# Designing a minibinder for the acyl carrier protein AcpP

How does a small protein grip a surface on which charged and nonpolar side chains lie side by side? Covering nonpolar groups is generally favorable, but covering a charge strips away its water, a cost that a suitable partner must repay. This is the problem posed by a largely helical site on AcpP from Mycobacteriales, the protein that carries growing acyl chains during fatty acid synthesis.

Target sequence: MTNVDSPVAERVRRLVVAMAPAPPAEPDDRLRLIEDLGFDSLRLMELTLVLEQAFGLPRYRPEQLAGVRRIGDVVTLIEGAGL

Starting minibinder, 80 residues: NSYKKMSPKRRKYVELASDDFADLIVKFMKKNKLKVKSEKDLLKVAEKWVKENLGMPGGTMEFFKRTPKLTFKSVMKKLQ

Backbone model:
């Protein structure tokens, strides 16, 4: 049983939804963090810190986050950290 | 939106997220030799964890306050 790839993505989705100002009825990787989930700059910063703590990651620089707009982008970012 | 008005799929995600946060809280409790005996204790410990690790109250603290019973149950289970 190899849960590494699947459990990471699932955990990311759970944490994003849990922290969303406007929680969705159903999680979907296409949902936009700002427009659909209601995140603003401070809440996105909080989300980043929570993810770093949950996955033991170093601090992300702002340019690393520039293209992150949807739940799926967050999943890709975290999976790309070599977990 | 209240927990009981959520769809079954949404409720499942909230329950699993409570378990994810409980992992972080338990690790924090063991490191700092803290104990939780009630939902009120949980919220105090959670606030301390948020302050020390996130530096700001926000959505995380809102989550703990919305469903403290779920997180408390997960924490107590993990400490057994």

All structures and changes in binding described here come from prediction, not measurement. Each trial applies mutations to the current lead, the best design up to that point, and is compared with it. Residues of AcpP are marked as the target's; all others belong to the binder.

## Where helices 2 and 3 meet the target

Trial 1 applies W49Y+T60A to the starting design, and predicted affinity increases greatly. In helix 2, W49 has no stable partner, whereas Y49 hydrogen-bonds to target Q53, whose amide suits a tyrosine hydroxyl. In helix 3, A60 gives up the threonine's side-chain hydrogen bond to target E46 but keeps the backbone one. Helix 1 also gains packing, with F21 against target M19 and L24 against target Q53, which suggests that the whole binder seats better. Neither mutation can be credited alone, and both pass into the current lead.

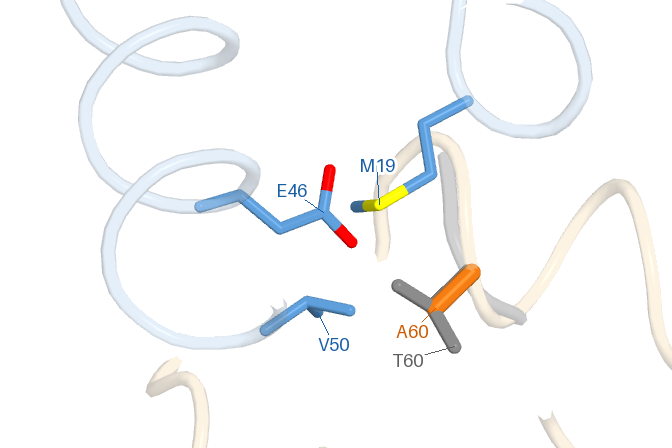
T60A beside target M19, E46 and V50, with the old side chain in gray, the new one in orange and target residues in blue. Here and below, any dashes link polar atoms that lie close in one sampled model; a bond that most other predictions lack is treated as absent in the text.

## Helix 1 and the target's arginines

Trial 2, Y13Q+D20K, ranks far lower. In the current lead, Y13 lies against target R14 and P27, while D20 forms salt bridges with target R11 and R14. The variant cannot be placed reliably on the target, so its contacts are unknown. A reasonable inference is that lysine turns attraction to the arginines into repulsion, while glutamine offers less packing surface than a ring.

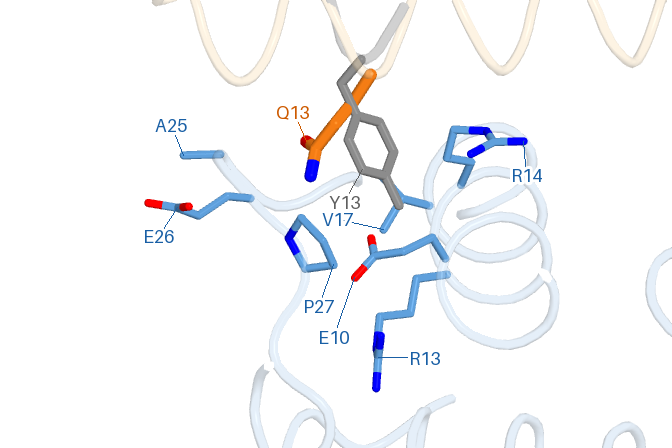
Y13Q, overlaid on the earlier design's pose, near target R14, E26 and P27.

In trial 3, D20L+K27R+L54F is predicted to weaken binding greatly. Leucine cannot replace the salt bridges of D20, and phenylalanine may crowd the spot where L54, in helix 2, meets target L49 and V50. K27 only grazes target Q53, so its conservative replacement seems the least likely cause. No dependable model of the complex emerges to settle the matter.

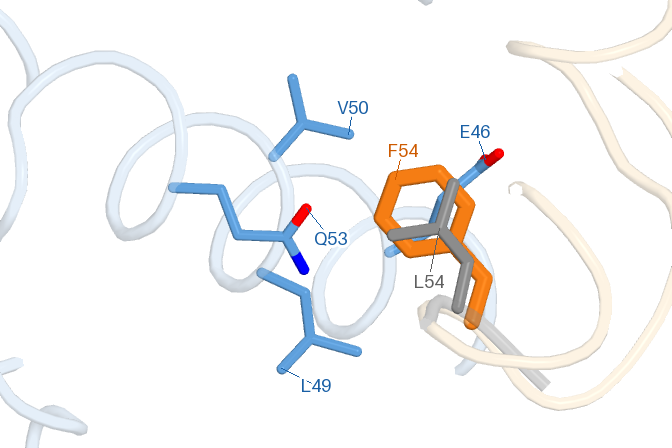
L54F, superimposed on the earlier pose, with target E46, L49, V50 and Q53.

Trial 4 combines K9N+D20K+R66L, and predicted affinity decreases sharply. Asparagine removes the charge that pairs K9 with target E26, and K20 again puts a cation where target R11 and R14 would lie. R66, in helix 3, has no lasting contact to lose. The new binding geometry is unresolved, but the loss of D20 is common to this trial and the previous two, which makes it a suspect.

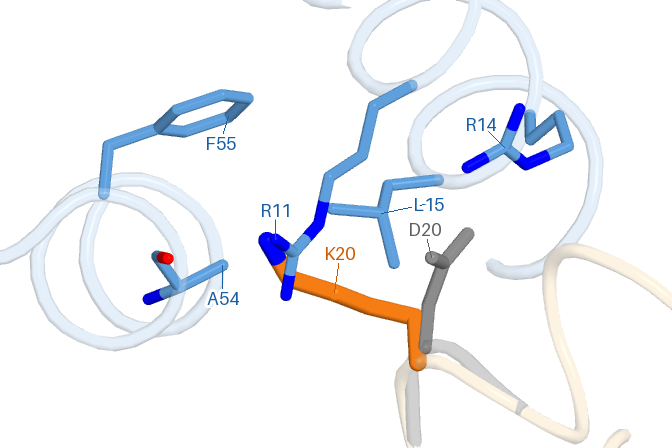
D20K, placed on the earlier pose, among target R11, R14 and L15.

## Helix 2 and the neighboring nonpolar surface

Trial 5, Y49H+R66M, is predicted to be strongly deleterious, and the binder's position becomes uncertain. Because R66 does not engage the target consistently, attention falls on the hydrogen bond from Y49 to target Q53. Histidine can form hydrogen bonds too, but its nitrogens lie closer to the backbone than the tyrosine hydroxyl and may not reach.

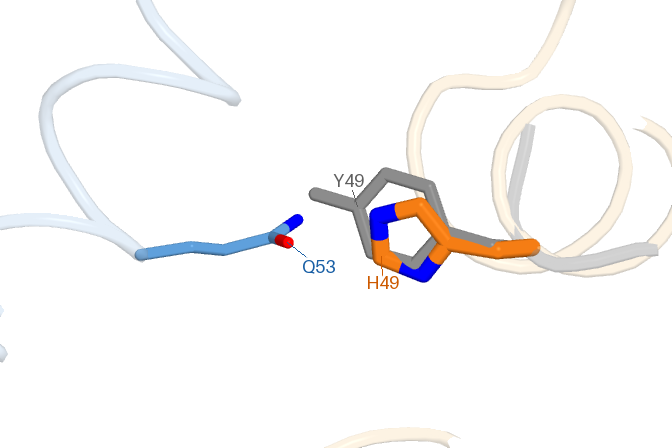
Y49H and target Q53, with the variant overlaid on the earlier pose.

With L16I+L54Y, trial 6 ranks far lower. In the current lead, L16 of helix 1 rests against target R14, and L54 against target L49 and V50. Isoleucine branches close to the backbone, which changes how it packs, and tyrosine brings bulk and a hydroxyl to an aliphatic patch. Either could explain why the variant finds no well-defined placement.

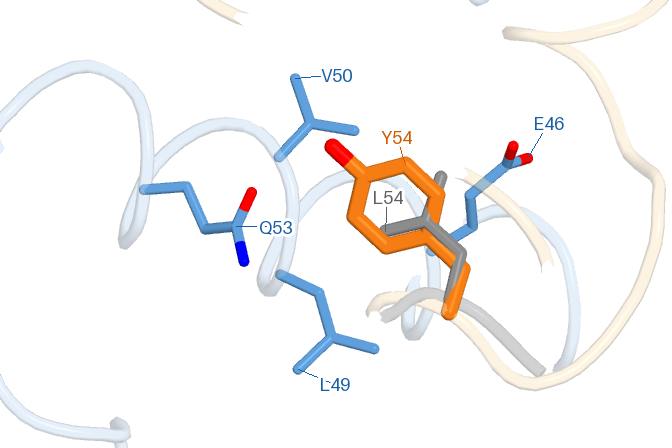
L54Y next to target E46, L49, V50 and Q53.

The mutations of trial 7, L24A+M56F+E62T, are expected to hurt badly. They shorten L24, which covers target Q53 and A54; put a rigid ring in place of the flexible loop residue M56, which touches target L42; and remove the charge that pairs E62 of helix 3 with target R43. With separate regions altered and no trustworthy complex, the blame cannot be divided.

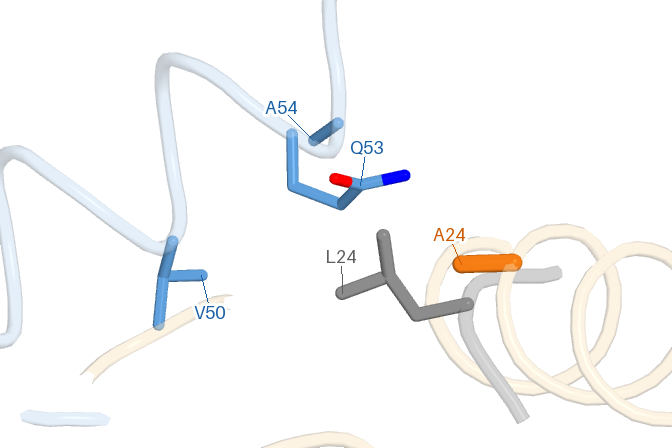
L24A facing target V50, Q53 and A54.

Trial 8 introduces L16F+L54A and is predicted to weaken binding severely. A ring replaces the leucine beside target R14, and alanine is probably too short to cover target L49 and V50, although the new contacts cannot be assigned. Both larger and smaller residues at position 54 have now fared poorly. This hints at a need for leucine's shape, but other mutations are present each time.

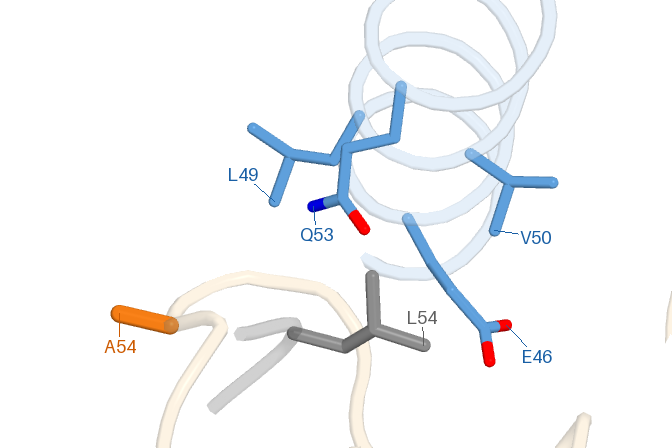
L54A, set on the earlier pose, opposite target E46, L49, V50 and Q53.

## The amino terminus and helix 1

Trial 9, N1S+R11Q, ranks higher. Neither the terminal residue nor binder position 11, in helix 1, holds a persistent contact with the target before or after. Elsewhere, D20 gains packing against target L15. A small shift of the helix is possible, but the contacts do not really explain the improvement. This variant becomes the current lead.

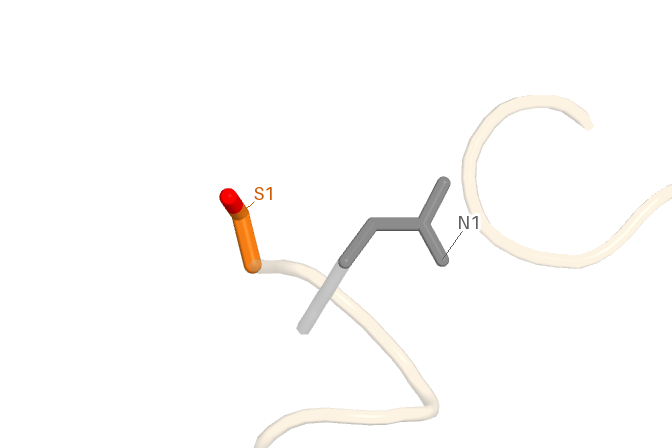
N1S, with the old binder overlaid on the new pose and no target residue near enough to draw.

In trial 10, R10E+F21I ranks far lower, and no reliable complex is obtained. R10 only brushes target P23, P24 and A25, but reversing its charge could be unfavorable near target E26. F21 spans target L15 and M19, a nonpolar surface that the shorter, branched isoleucine may cover less well.

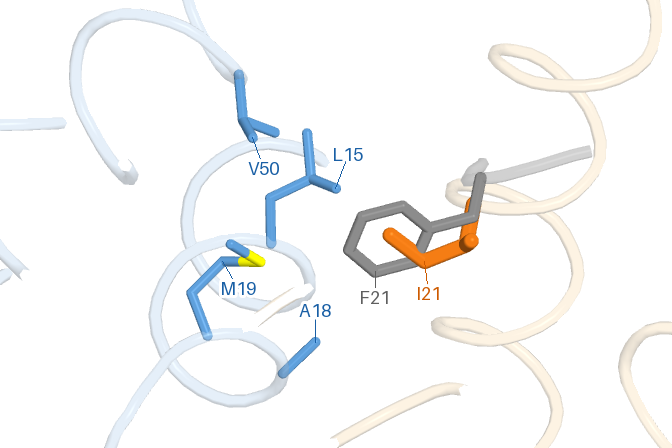
F21I with target L15, A18, M19 and V50.

## Around target E46 and Q53

Trial 11 makes A17E+Y49S+A60N, and predicted affinity decreases steeply. A17 of helix 1 lies at the edge of contact with target R14 and A18, and the backbone of A60 bonds to target E46, so larger polar residues may lack room at either place. Serine has a hydroxyl, but not the ring with which Y49 reaches and leans on target Q53. These are inferences from the current lead, since the variant's placement is uncertain.

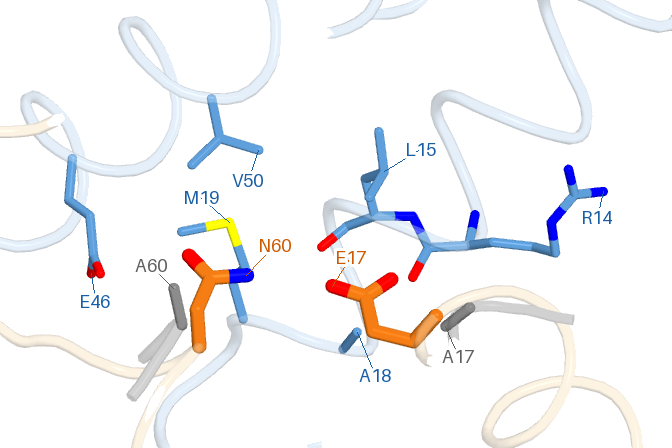
A17E and A60N, superimposed on the earlier pose, near target R14, A18, M19 and E46.

Trial 12, Y49W+A60T, is predicted to be strongly deleterious. It undoes trial 1. W49 still lies against target Q53 but loses the hydrogen bond, while T60 regains its side-chain bond to target E46. Elsewhere, F21 parts from target M19, and N53 of helix 2 loses a backbone hydrogen bond to target Q53. The contact with target M19 thus comes and goes with the Y49 and A60 pair, which supports an effect on overall seating. An added hydrogen bond, like that of T60, does not guarantee a better design.

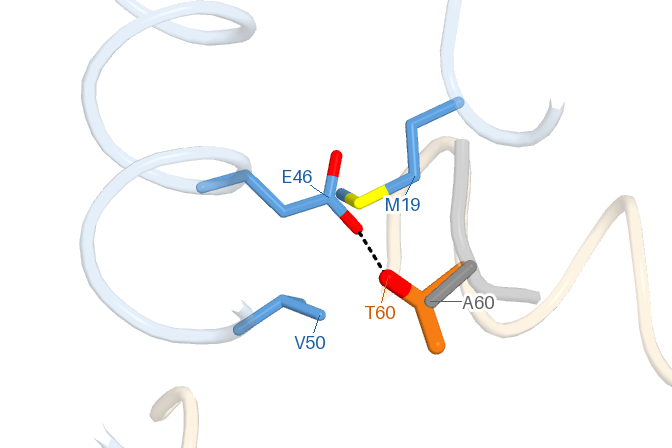
A60T beside target M19, E46 and V50.

In trial 13, L54P+G59Q+E62K is expected to hurt greatly. Proline may distort helix 2 where L54 meets target E46, L49 and V50. Glutamine adds bulk where the backbone of G59, in helix 3, bonds to target E46, and lysine reverses the charge facing target R43. Any of these might account for the lack of a clear binding mode.

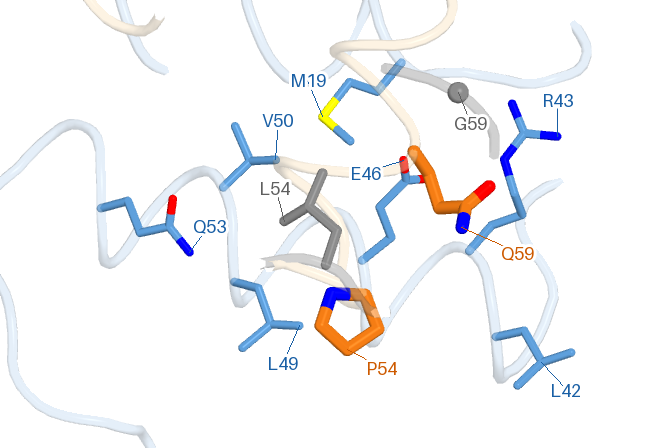
G59Q and L54P, overlaid on the earlier pose, with target R43, E46, L49 and V50.

Trial 14, D20N+L24T+G59E, ranks far lower and yields no credible arrangement of the two chains. Asparagine has nearly the shape of D20 but cannot form salt bridges with target R11 and R14. Threonine offers target Q53 and A54 less nonpolar surface than leucine, and E59 would bring a carboxylate close to that of target E46.

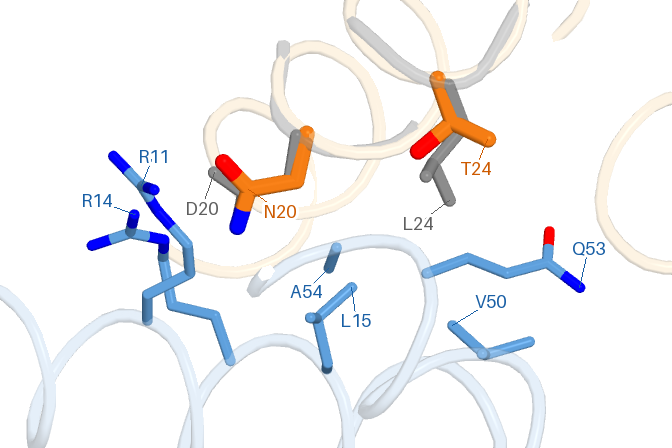
D20N and L24T, placed on the earlier pose, near target R11, R14, Q53 and A54.

## The nonpolar contacts and the helix 3 region

Trial 15 brings in Y13L+F21I+L54V, which is predicted to weaken binding greatly. Each new residue is hydrophobic but smaller than the one it replaces: Y13 at target R14 and P27, F21 at target L15 and M19, and L54 at target E46, L49 and V50. The new contacts are undetermined, but the result suggests that hydrophobicity needs the appropriate reach and shape to be useful.

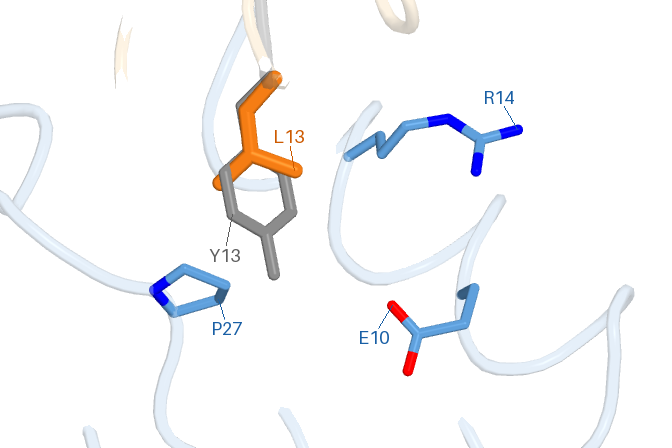
Y13L, set on the earlier pose, beside target E10, R14 and P27.

With F64M+T67N+T71V in trial 16, predicted affinity increases. The positions lie in helix 3, the following loop and helix 4, and none keeps in regular contact with the target in either design. The contacts therefore offer no explanation, though an effect on the binder's own fold is conceivable. All three mutations join the current lead.

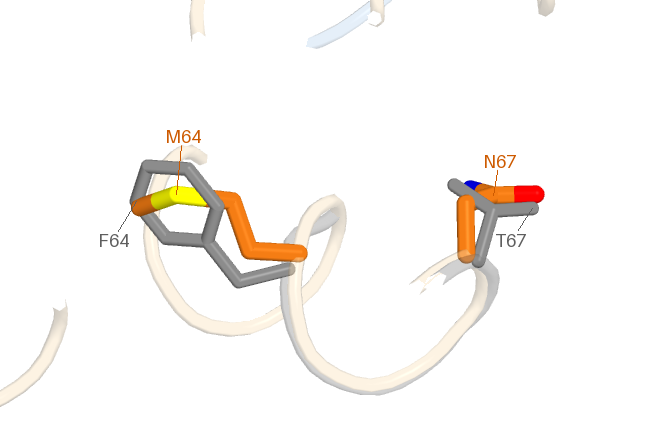
F64M and T67N, with no target residue close enough to be shown.

Trial 17, Y49L+G59L+A60T, is expected to hurt severely. Leucine cannot supply the hydrogen bond from Y49 to target Q53. The other mutations enlarge the adjacent residues whose backbones bond to target E46. Such bonds require a close approach, which added bulk might obstruct, but the modelled complex is too uncertain to confirm this.

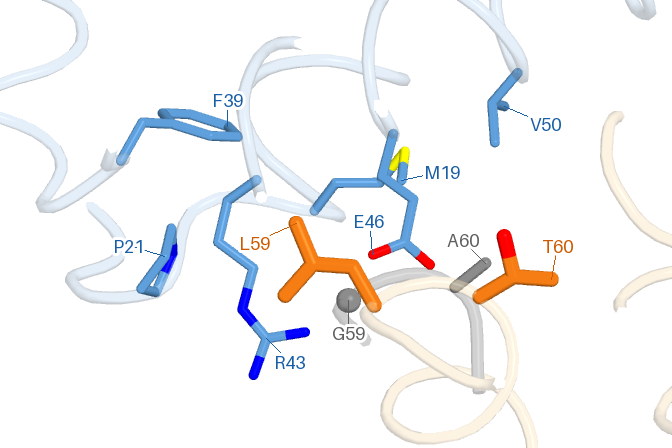
G59L and A60T near target M19, F39, R43 and E46.

Trial 18, Y13K+L16G+G59S, is predicted to be roughly neutral. K13 keeps the contact with target P27 but not that with target R14, and G16 trades side-chain packing on target R14 for a backbone hydrogen bond. S59 preserves the backbone bond to target E46, nestles against target M19, and hydrogen-bonds to that residue's backbone and to target R43. Gains here may offset losses in helix 1, or each change may matter little. Either way, position 59 need not be glycine. The current lead is retained.

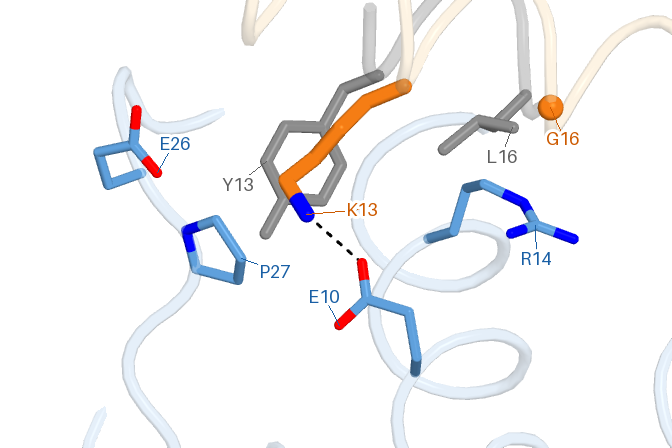
Y13K and L16G with target E10, R14, E26 and P27.

In trial 19, F21L+M56F ranks far lower. L21 still touches target L15 but no longer reaches target M19, while F56 keeps the contact with target L42 and adds one with target E46. Losing target M19 echoes trial 12 and is a plausible cause. However, M56F also appears in trial 7, and a ring pressed against a carboxylate could carry its own cost.

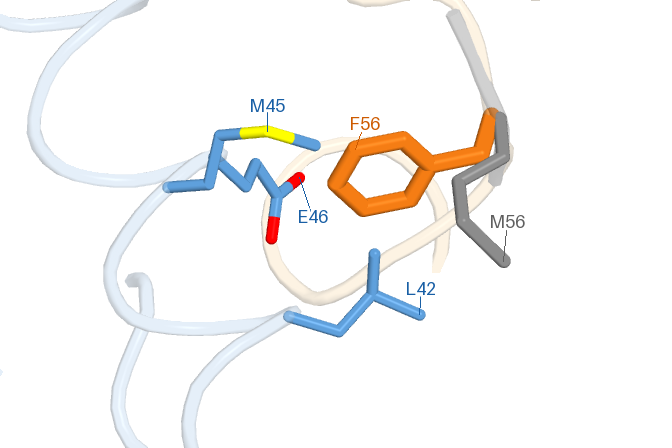
M56F against target L42, M45 and E46.

## The interface as a whole

The best design overall comes from trial 16 and ranks far higher than the start. It carries N1S+R11Q+W49Y+T60A+F64M+T67N+T71V.

Final sequence: SSYKKMSPKRQKYVELASDDFADLIVKFMKKNKLKVKSEKDLLKVAEKYVKENLGMPGGAMEFMKRNPKLVFKSVMKKLQ

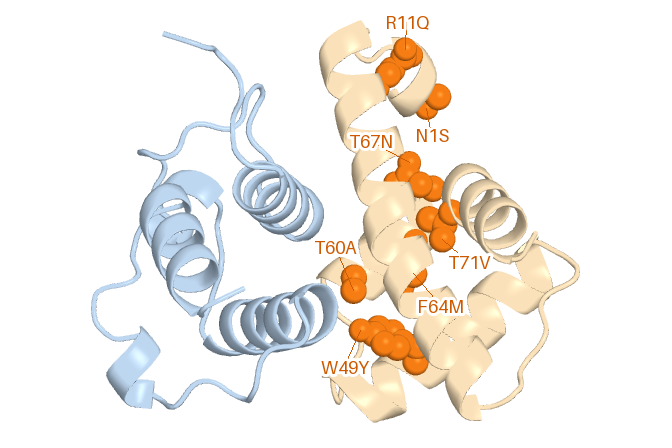
The whole final complex, with the target in pale blue, the binder in pale orange and side chains that differ from the start as orange spheres.

What does this target want? The predictions favor a binder that answers its charges: aspartate at 20 for target R11 and R14, glutamate at 62 for target R43, and lysine at 9 for target E26. They also favor nonpolar side chains of matching shape, with F21 across target L15 and M19, L54 on target L49 and V50, and L24 on target Q53 and A54. M56 and F63 extend this packing to target L42 and A18, respectively.

The best-supported preference, tested in both directions, is for tyrosine at 49 together with alanine at 60. Y49 joins N53 in holding target Q53, while small residues at 59 and 60 present their backbone to target E46. Positions 13 and 16 appear more forgiving, at least alongside serine at 59, and positions away from the interface can also improve the ranking.

The predictions disfavor designs that remove or reverse the charge at 20 or 62, shrink 21 or 24, reshape 54, or put bulky residues at 59 and 60. Because every trial changes several residues at once, each of these single-position rules remains an inference.